# Mutants of a minibinder against a guanylate cyclase domain-containing protein

The target is a guanylate cyclase domain-containing protein, shown here as a sequence that may be one domain of it.

Target sequence: MTDPVSRTILLLDIERFSHRDDVEQAYLRRMLYDITDRALQTAGIDETRRMRADRGDSVMELIDANAPVTALLRALLTEVPAQLRAVNRMASRSAQIRLRGVVATGYVAVDQHDGWVGSDLNHACRLLDADVLRDALRERSDDFALCVSDALYTGVVRHDHPGIPADGFHPVEVSSKNGPLRAWLYGPVPSGAAGEDHGDTGAGEAPGGSGDRPAPRVPPQAAPAQDRPAPAGSGGAPAPGPVFNGTVSFGGGYFGGDQNISGDQHNYTGGPRPKRGDRG

Starting binder sequence: MKKYTQKDLEKIVKKLEKAVKKIEKKKDKFGKKEVKEFVGFVNLFIDGIKQFDVEKDPEDIETAMKFQFRFFKKGFPKLAKKFIKELKKQ

Modelled complex:
Amino acid sequence: MTDPVSRTILLLDIERFSHRDDVEQAYLRRMLYDITDRALQTAGIDETRRMRADRGDSVMELIDANAPVTALLRALLTEVPAQLRAVNRMASRSAQIRLRGVVATGYVAVDQHDGWVGSDLNHACRLLDADVLRDALRERSDDFALCVSDALYTGVVRHDHPGIPADGFHPVEVSSKNGPLRAWLYGPVPSGAAGEDHGDTGAGEAPGGSGDRPAPRVPPQAAPAQDRPAPAGSGGAPAPGPVFNGTVSFGGGYFGGDQNISGDQHNYTGGPRPKRGDRG
Amino acid sequence: MKKYTQKDLEKIVKKLEKAVKKIEKKKDKFGKKEVKEFVGFVNLFIDGIKQFDVEKDPEDIETAMKFQFRFFKKGFPKLAKKFIKELKKQ
């Protein structure tokens, strides 16, 4: 077992995954990876600065402490919801993808035989499975519910960085066997968690886990990342239908493949500049 | 902005279904498992289009299509290229 190192922990989980058939589950898992990869690329967090574990309906990322956590939070607050809306718009009910997310900071040790270990990772997993986060997603029309650890709120979010509105995060408590864990939920707090006590059963699927969930072991290989295909040629006048890379159209607009939109996921930097050696 | 009718969506479905059949014949070239998975994903997309109601959200059909084909190209670059080529023949 290696020594614990400080890391940013990103967890994402698909709502109601076990209710789908095999093809739907395979689709949802690949879509989760695609959305996660795009968020990480937008944040400037390449594969050399992170490790991924796959748990079927969820993805876990251990991200180097020096990676830009504010850029990650901005991607989670903007790009992830936008991508979820885009994919869900024309999806049948069983192909809808709705996510719970947790971002945390803490010490994690990596052991290739026993997987990832550490109390901060266990706490992040408890936040991911918490009823307050499940209820938040269930009660909102949005397809994404994000929670951050208290340490991440205190160290980063409360400072109100551009694009990360501190007043959009609300304190919540999550039960654990070592006492309540404080965390911060982005967006509306579920009506039950806001202090209104209803005897409502909260009719979800099976009851949420009872909070004793060990860290996952033996991280699976991450899916191959084919995240920047070369654009195809530019097109002429549009034709009806959907717009593809290349010349095919279904009657919508036409757009050329030379717009390297996938190449913009790193820091957007206009124009050529002298060699600096300082990334900033 | 283009307005799609339900008949427009039916035509898109027919084109997608025809191209899917061509891809299914490519199992020996692209691998049986990869073709099965790609075809499964395209069929999920087709099912979504069949259930889509243009009266609810006609303005965002192109965005949804753009995202879906980018997803196919990223996940299955060779199969998606062939699939797009088959769509162009129509």

Every structure and every statement about binding below comes from computation, not from measurement.

1. The first mutant carries K2L + F52W, both in loops of the binder. It is expected to reduce affinity relative to the starting design, which stays the working design. K2 packs on the target's G252, and L2 finds no lasting partner. At position 52 one aromatic ring replaces another, and W52 keeps the packing of F52 on the target's R89 and M90. The binder shifts, and its F45 now reaches M90. The lost G252 contact may contribute, but the contacts explain this result only thinly.

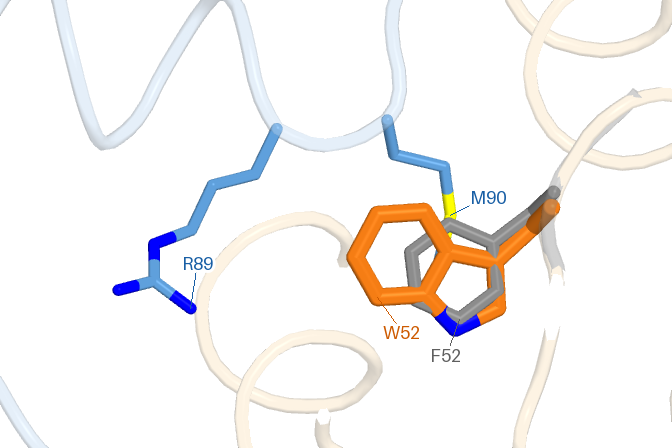
Close-up of F52W with the target's R89 and M90 in blue, the old side chain in gray and the new one in orange. The close-ups each come from a single predicted structure, whose polar contacts are dashed; the text goes by what most predictions agree on, which may be fewer bonds.

2. The next mutant joins D57E, in a loop, with F71P, in helix 3. It is expected to leave affinity about where it was, so neither edit is carried forward. D57 has no stable contact in the working design, whereas E57 forms a salt bridge with the target's R89. F71 packs on Y27, R30 and M31 of the target; P71 keeps R30 and M31, adds D34 and gives up Y27, which the binder's F72 now covers. The binder's G75 also loses the hydrogen bond from its backbone to R30. Gains and losses plausibly offset each other.

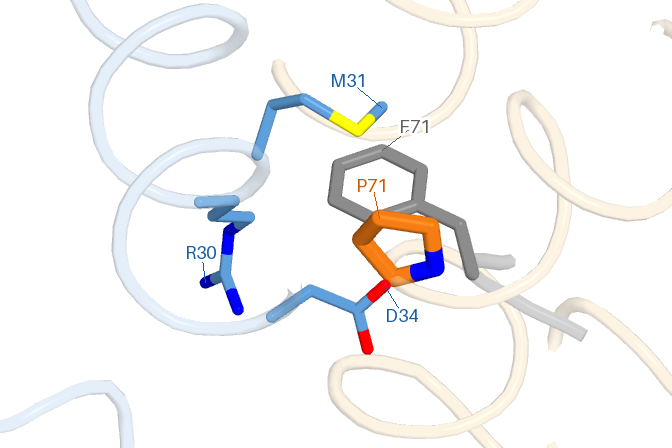
Close-up of F71P with the target's R30, M31 and D34.

3. E62M + K66W changes two charged residues of helix 3 into hydrophobic ones. No real change in affinity is expected, and the working design stands. E62 only grazes the target's G252, while M62 packs on G253 and F255. K66 has no stable partner, and W66 gains just a marginal contact with Q259. A64 of the binder also comes to rest on R89. The contacts do not show why this added packing brings no predicted benefit.

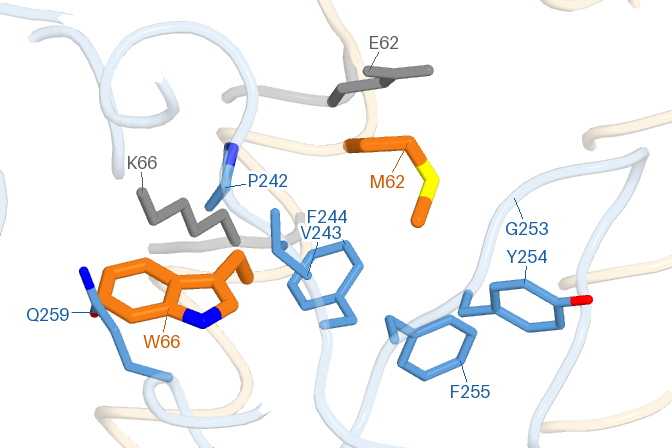
Close-up of E62M and K66W with the target's P242, V243, F244, G253, Y254, F255 and Q259.

4. Two small residues of helix 3 change in A64S + G75T. This mutant is expected to enhance affinity, and it becomes the working design, so S64 and T75 are carried forward. A64 packs on the target's M90. S64 keeps that contact, and its side chain adds a hydrogen bond to the backbone of A86. G75 holds R30 through a hydrogen bond from its own backbone; T75 packs on R30 instead, while the neighboring F76 lets go of it. A likely reason for the gain is that serine is small enough to stay close to M90 yet polar enough to bond with A86, though the share owed to G75T is not separated.

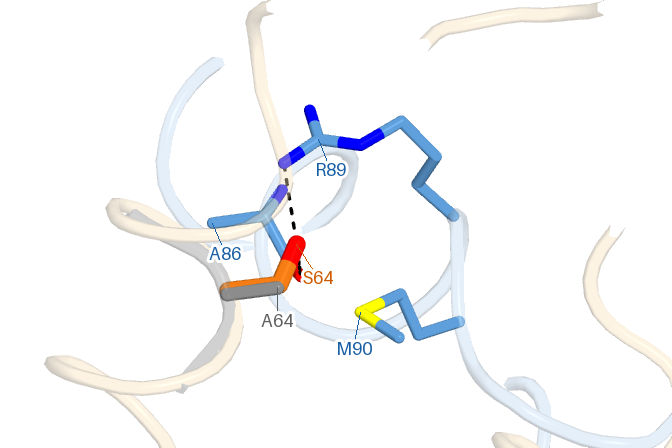
Close-up of A64S with the target's A86, R89 and M90.

5. F45L in helix 2 is combined with D60G + M65L in helix 3. Affinity is expected to hold level with the working design, which is kept. L45 gains only a faint contact with the target's M90. D60 forms a salt bridge with R89, and G60, having no side chain, merely brushes it. M65 packs on Y254 and F255; L65 keeps F255 and exchanges Y254 for M90. The binder's K15 and L87 both settle on F250, and this new packing may make up for the lost salt bridge.

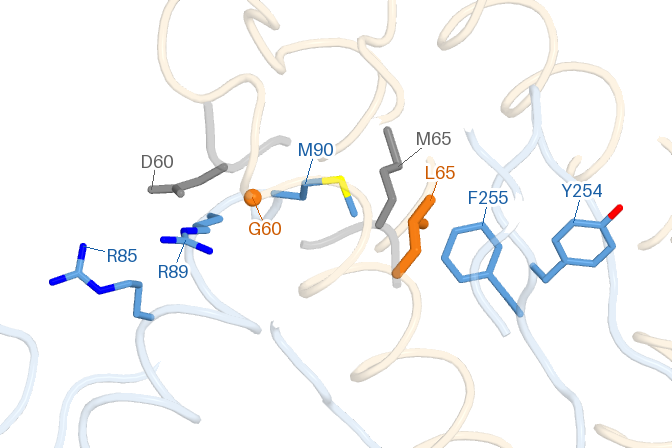
Close-up of D60G and M65L with the target's R85, R89, M90, Y254 and F255.

6. I12H in helix 1 is paired with I61V in helix 3. The mutant is expected to bind about as well as the working design, which does not change. I12 has no stable contact here, while H12 packs on the target's F250 and Y254. I61 packs on M90, and V61 does the same while also touching F250. Valine is only slightly smaller than isoleucine and just as hydrophobic, which probably explains why the M90 contact survives. The contacts do not say why the extra ones fail to help.

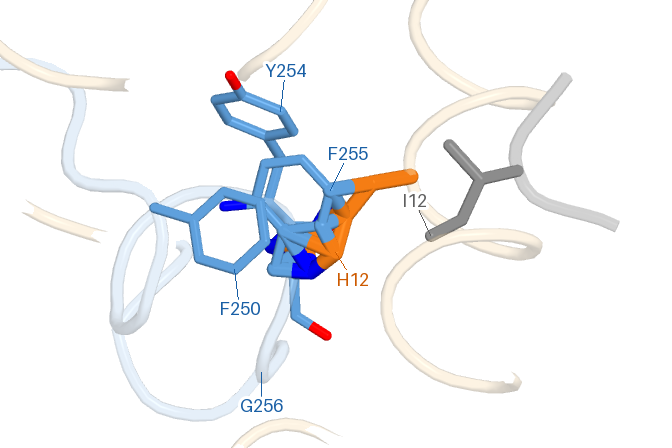
Close-up of I12H with the target's F250, Y254, F255 and G256.

7. Two helix 2 residues change in E37K + L44E. The mutant is expected to reduce affinity drastically, and the working design is retained. E37 makes a salt bridge with the target's R30, and L44 packs on V23, E24 and Y27. For the mutant the prediction settles on no reliable placement of the binder, so its new contacts cannot be read. The likely reason is charge: K37 would bring a positive charge toward R30, and E44 a negative one toward E24. How much each edit contributes is unknown.

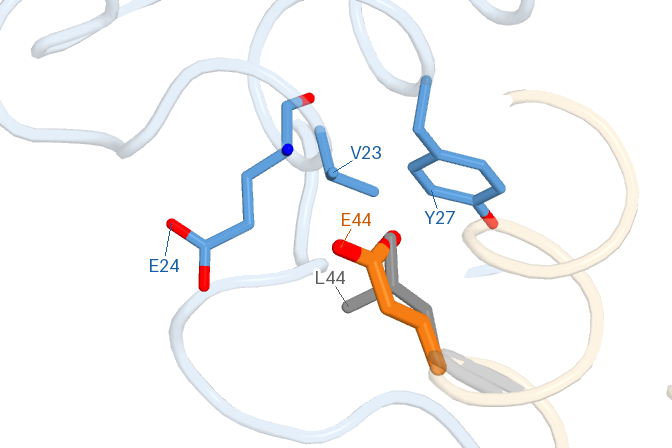
Close-up of L44E with the target's V23, E24 and Y27, the mutant being laid onto the earlier design's pose.

8. F67S + K73Y, both in helix 3, make up the next mutant. Predicted affinity is essentially unchanged, and the working design remains as it was. F67 packs on M31, Q83, A86 and V87 of the target, whereas S67 touches only A86 and V87, and lightly. Position 73 has no stable partner before or after. Elsewhere the binder's L9 reaches M90, K66 reaches F255 and L87 reaches F250. Those new contacts may compensate for the missing ring.

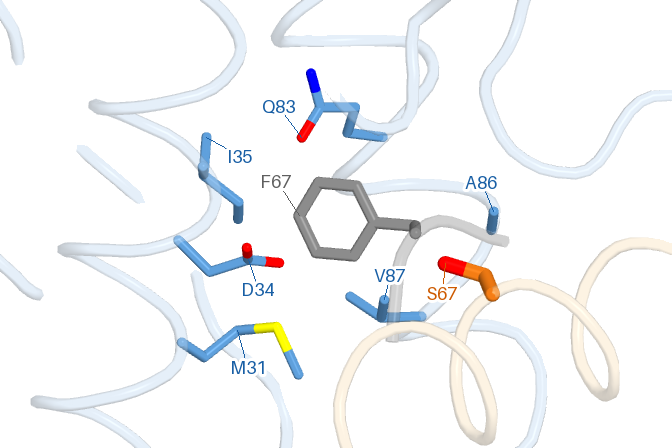
Close-up of F67S with the target's M31, D34, I35, Q83, A86 and V87.

9. G48A in helix 2 is tested with L87Q in helix 4. This mutant is expected to reduce affinity, and the working design is kept. G48 lies lightly against the target loop at M90, A91 and S92, while A48 packs on A91 alone. The binder's Q51 loses its contact with S92. Position 87 has no stable contact with either residue. Even one added methyl group may crowd this close approach, although the pair does not isolate G48A.

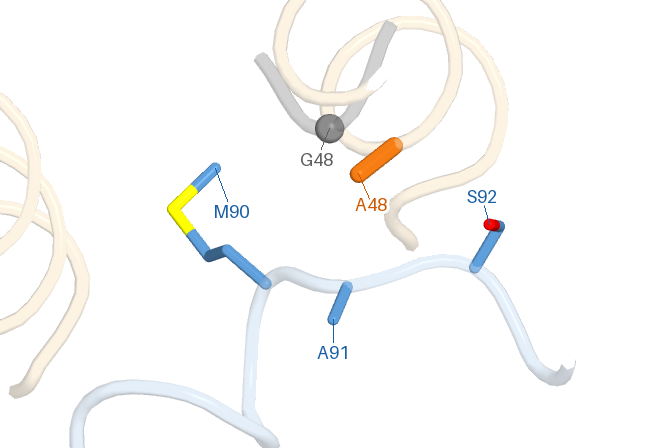
Close-up of G48A with the target's M90, A91 and S92.

10. E34Q + E37L in helix 2 are joined by L87D in helix 4. Affinity is expected to stay about the same, and none of the three is carried forward. E37 gives up its salt bridge with the target's R30, and L37 only skims A26 and R30. Positions 34 and 87 make no stable contact before or after. The binder's I49 loses M90, but L9 gains it, and the backbones of D57 and E59 form hydrogen bonds with R89. These gains may cover the loss of the salt bridge.

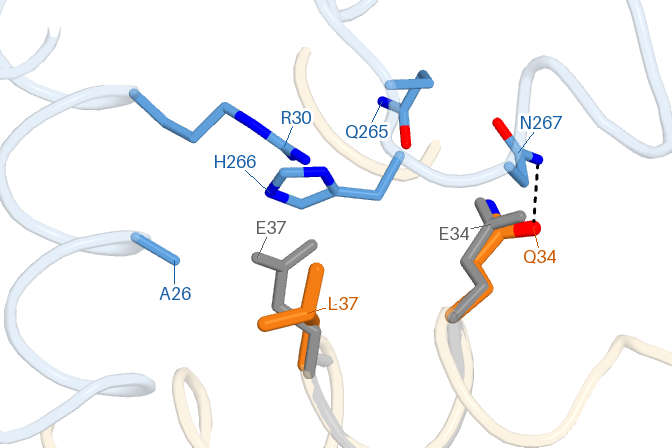
Close-up of E34Q and E37L with the target's A26, R30, Q265, H266 and N267.

11. G48D + Q51E in helix 2 come with L87Y in helix 4. The mutant is expected to reduce affinity severely, so the working design stays. D48 appears well placed, packing on the target's A91 and S92 and hydrogen bonding to S92, including its backbone. E51, however, barely meets S92, where Q51 packs on it, and Y87 has no stable partner. The binder as a whole adopts a different pose. A larger, charged residue at position 48 may not fit the original close approach, but the contacts alone do not explain so large a drop.

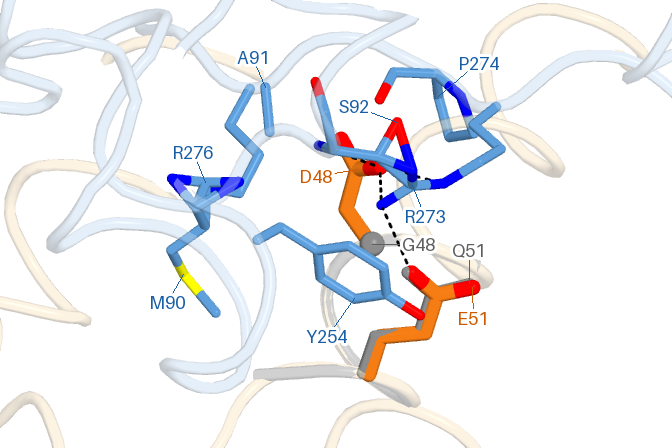
Close-up of G48D and Q51E with the target's M90, A91, S92, Y254, R273, P274 and R276.

12. D60G + M65L returns in helix 3, this time with K74R and without F45L. The mutant is expected to enhance affinity and becomes the working design, carrying all three edits forward. G60 loses the salt bridge of D60 with the target's R89 but bonds to R89 through its backbone. L65 leaves Y254 and F255 for M90, while S64 no longer packs there. K74 pairs with D34 and D37; R74 keeps D34 and packs on R38 despite their like charges. The binder's Q51 also gains a side-chain hydrogen bond to the backbone of M90. Arginine's broad, flat charged group may suit both D34 and R38, but the trio does not isolate K74R.

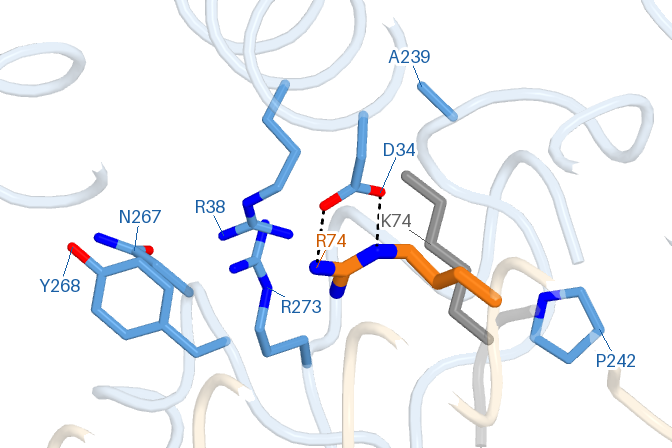
Close-up of K74R with the target's D34, R38, A239, P242, N267, Y268 and R273.

13. F69Y + R74Y places two tyrosines in helix 3. No meaningful change in affinity is expected, and the working design keeps F69 and R74. F69 packs on F244, V248, F250 and F255 of the target, but Y69 holds only F255. R74 loses its salt bridge with D34, while Y74 packs on D34 and hydrogen bonds to D37. The binder's Q68 gains a hydrogen bond to Y27, I12 leaves F250, and Q51 loses both M90 and S92. Tyrosine's ability to pack and hydrogen bond may soften the loss of charge at position 74.

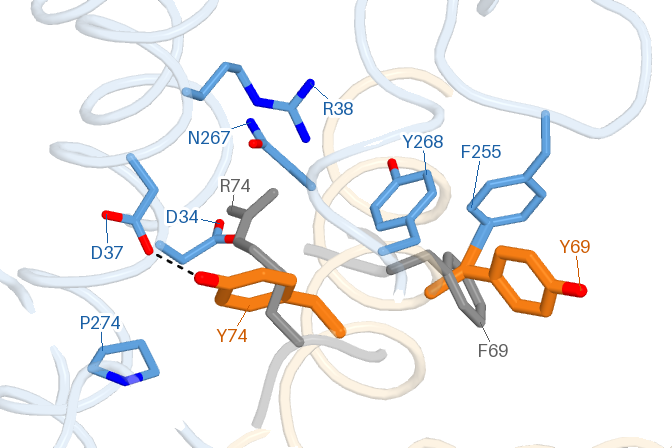
Close-up of F69Y and R74Y with the target's D34, D37, R38, F255, N267, Y268 and P274.

14. E37Y in helix 2 is combined with K66L + F67V in helix 3. The mutant is expected to match the working design, which is not replaced. E37 forms a salt bridge with R30, while Y37 packs on the target's V23 and A26. L66 gains a trace of contact with Y254. V67 keeps only A86 from the wider patch covered by F67. The binder's K36 pairs with D22 and F41 reaches V23, but L44 leaves V23 and Q51 loses its bond to M90. Packing by Y37 may partly stand in for the lost charge pair.

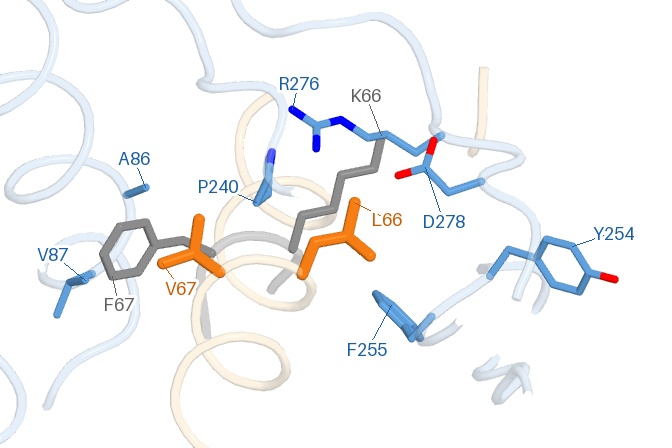
Close-up of K66L and F67V with the target's A86, V87, P240, Y254, F255, R276 and D278.

15. L16F in helix 1 is joined by R74E in helix 3 and F76H in a loop. The mutant is expected to reduce affinity, and the working design is unchanged. Position 16 has no stable contact either way, and position 76 stays at the edge of the target's R30. R74 pairs with D34, but E74 sets a second negative charge near it. The binder's R70 now pairs with D34, while Q51 loses M90 and both G60 and S64 lose R89. Repulsion between E74 and D34 is a plausible cause, though the other edits are not excluded.

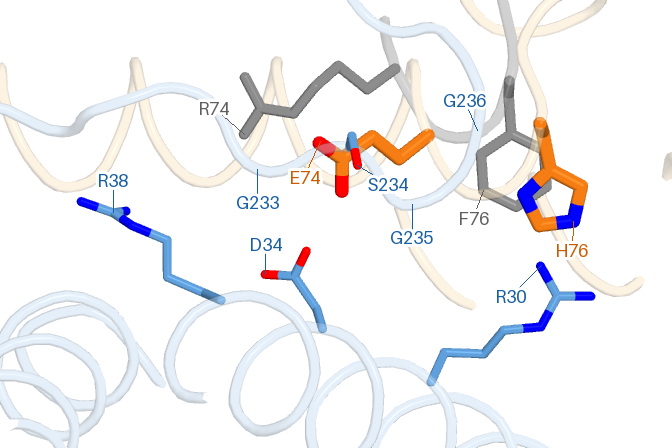
Close-up of R74E and F76H with the target's R30, D34, R38, G233, S234, G235 and G236.

The best design overall carries A64S + G75T + D60G + M65L + K74R and is predicted to bind far more strongly than the starting design.

Final binder sequence: MKKYTQKDLEKIVKKLEKAVKKIEKKKDKFGKKEVKEFVGFVNLFIDGIKQFDVEKDPEGIETSLKFQFRFFKRTFPKLAKKFIKELKKQ

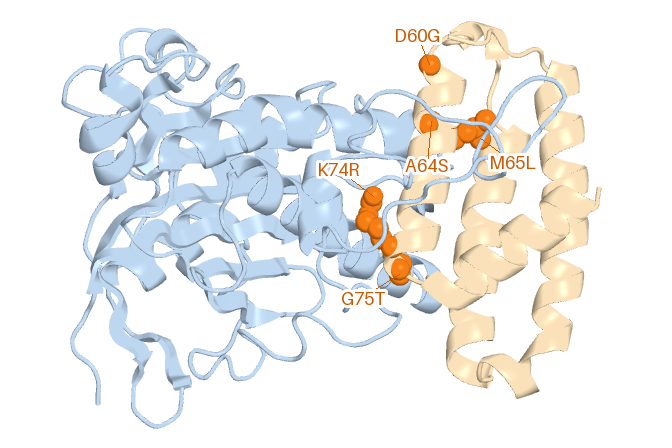
The whole final complex, with the target in pale blue, the binder in pale orange and the side chains that differ from the start as orange spheres.

What this target wants, as far as the predictions show, is a binder that lays helices 2 and 3 across its helical surface and the loop beginning at M90. In helix 2, F41 and L44 supply hydrophobic packing around V23, A26 and Y27. The predictions disfavor E44 when it arrives with K37. E37 pairs well with R30, yet leucine and tyrosine are tolerated there in combination with other edits, so the salt bridge looks useful rather than essential. Position 48 favors glycine: both mutants that enlarge it are predicted to be worse, though each carries other edits.

In helix 3, position 64 favors a small polar side chain that can bond to the backbone of A86. Positions 61 and 65 suit aliphatic residues facing M90. R89 can be met by the backbone of G60 and by a salt bridge from D57, as in the final design. F67, F69 and F71 cover broad patches, but smaller or more polar replacements at 67 and 69, and proline at 71, are predicted to cost little in the combinations tried. Position 74 favors a positive charge facing D34; tyrosine is tolerated there, and glutamate is best avoided.

More contacts do not reliably mean stronger predicted binding. The predictions favor keeping the close fit at G48, matching charges at R30 and D34, and adding polar groups where the target's backbone can receive them.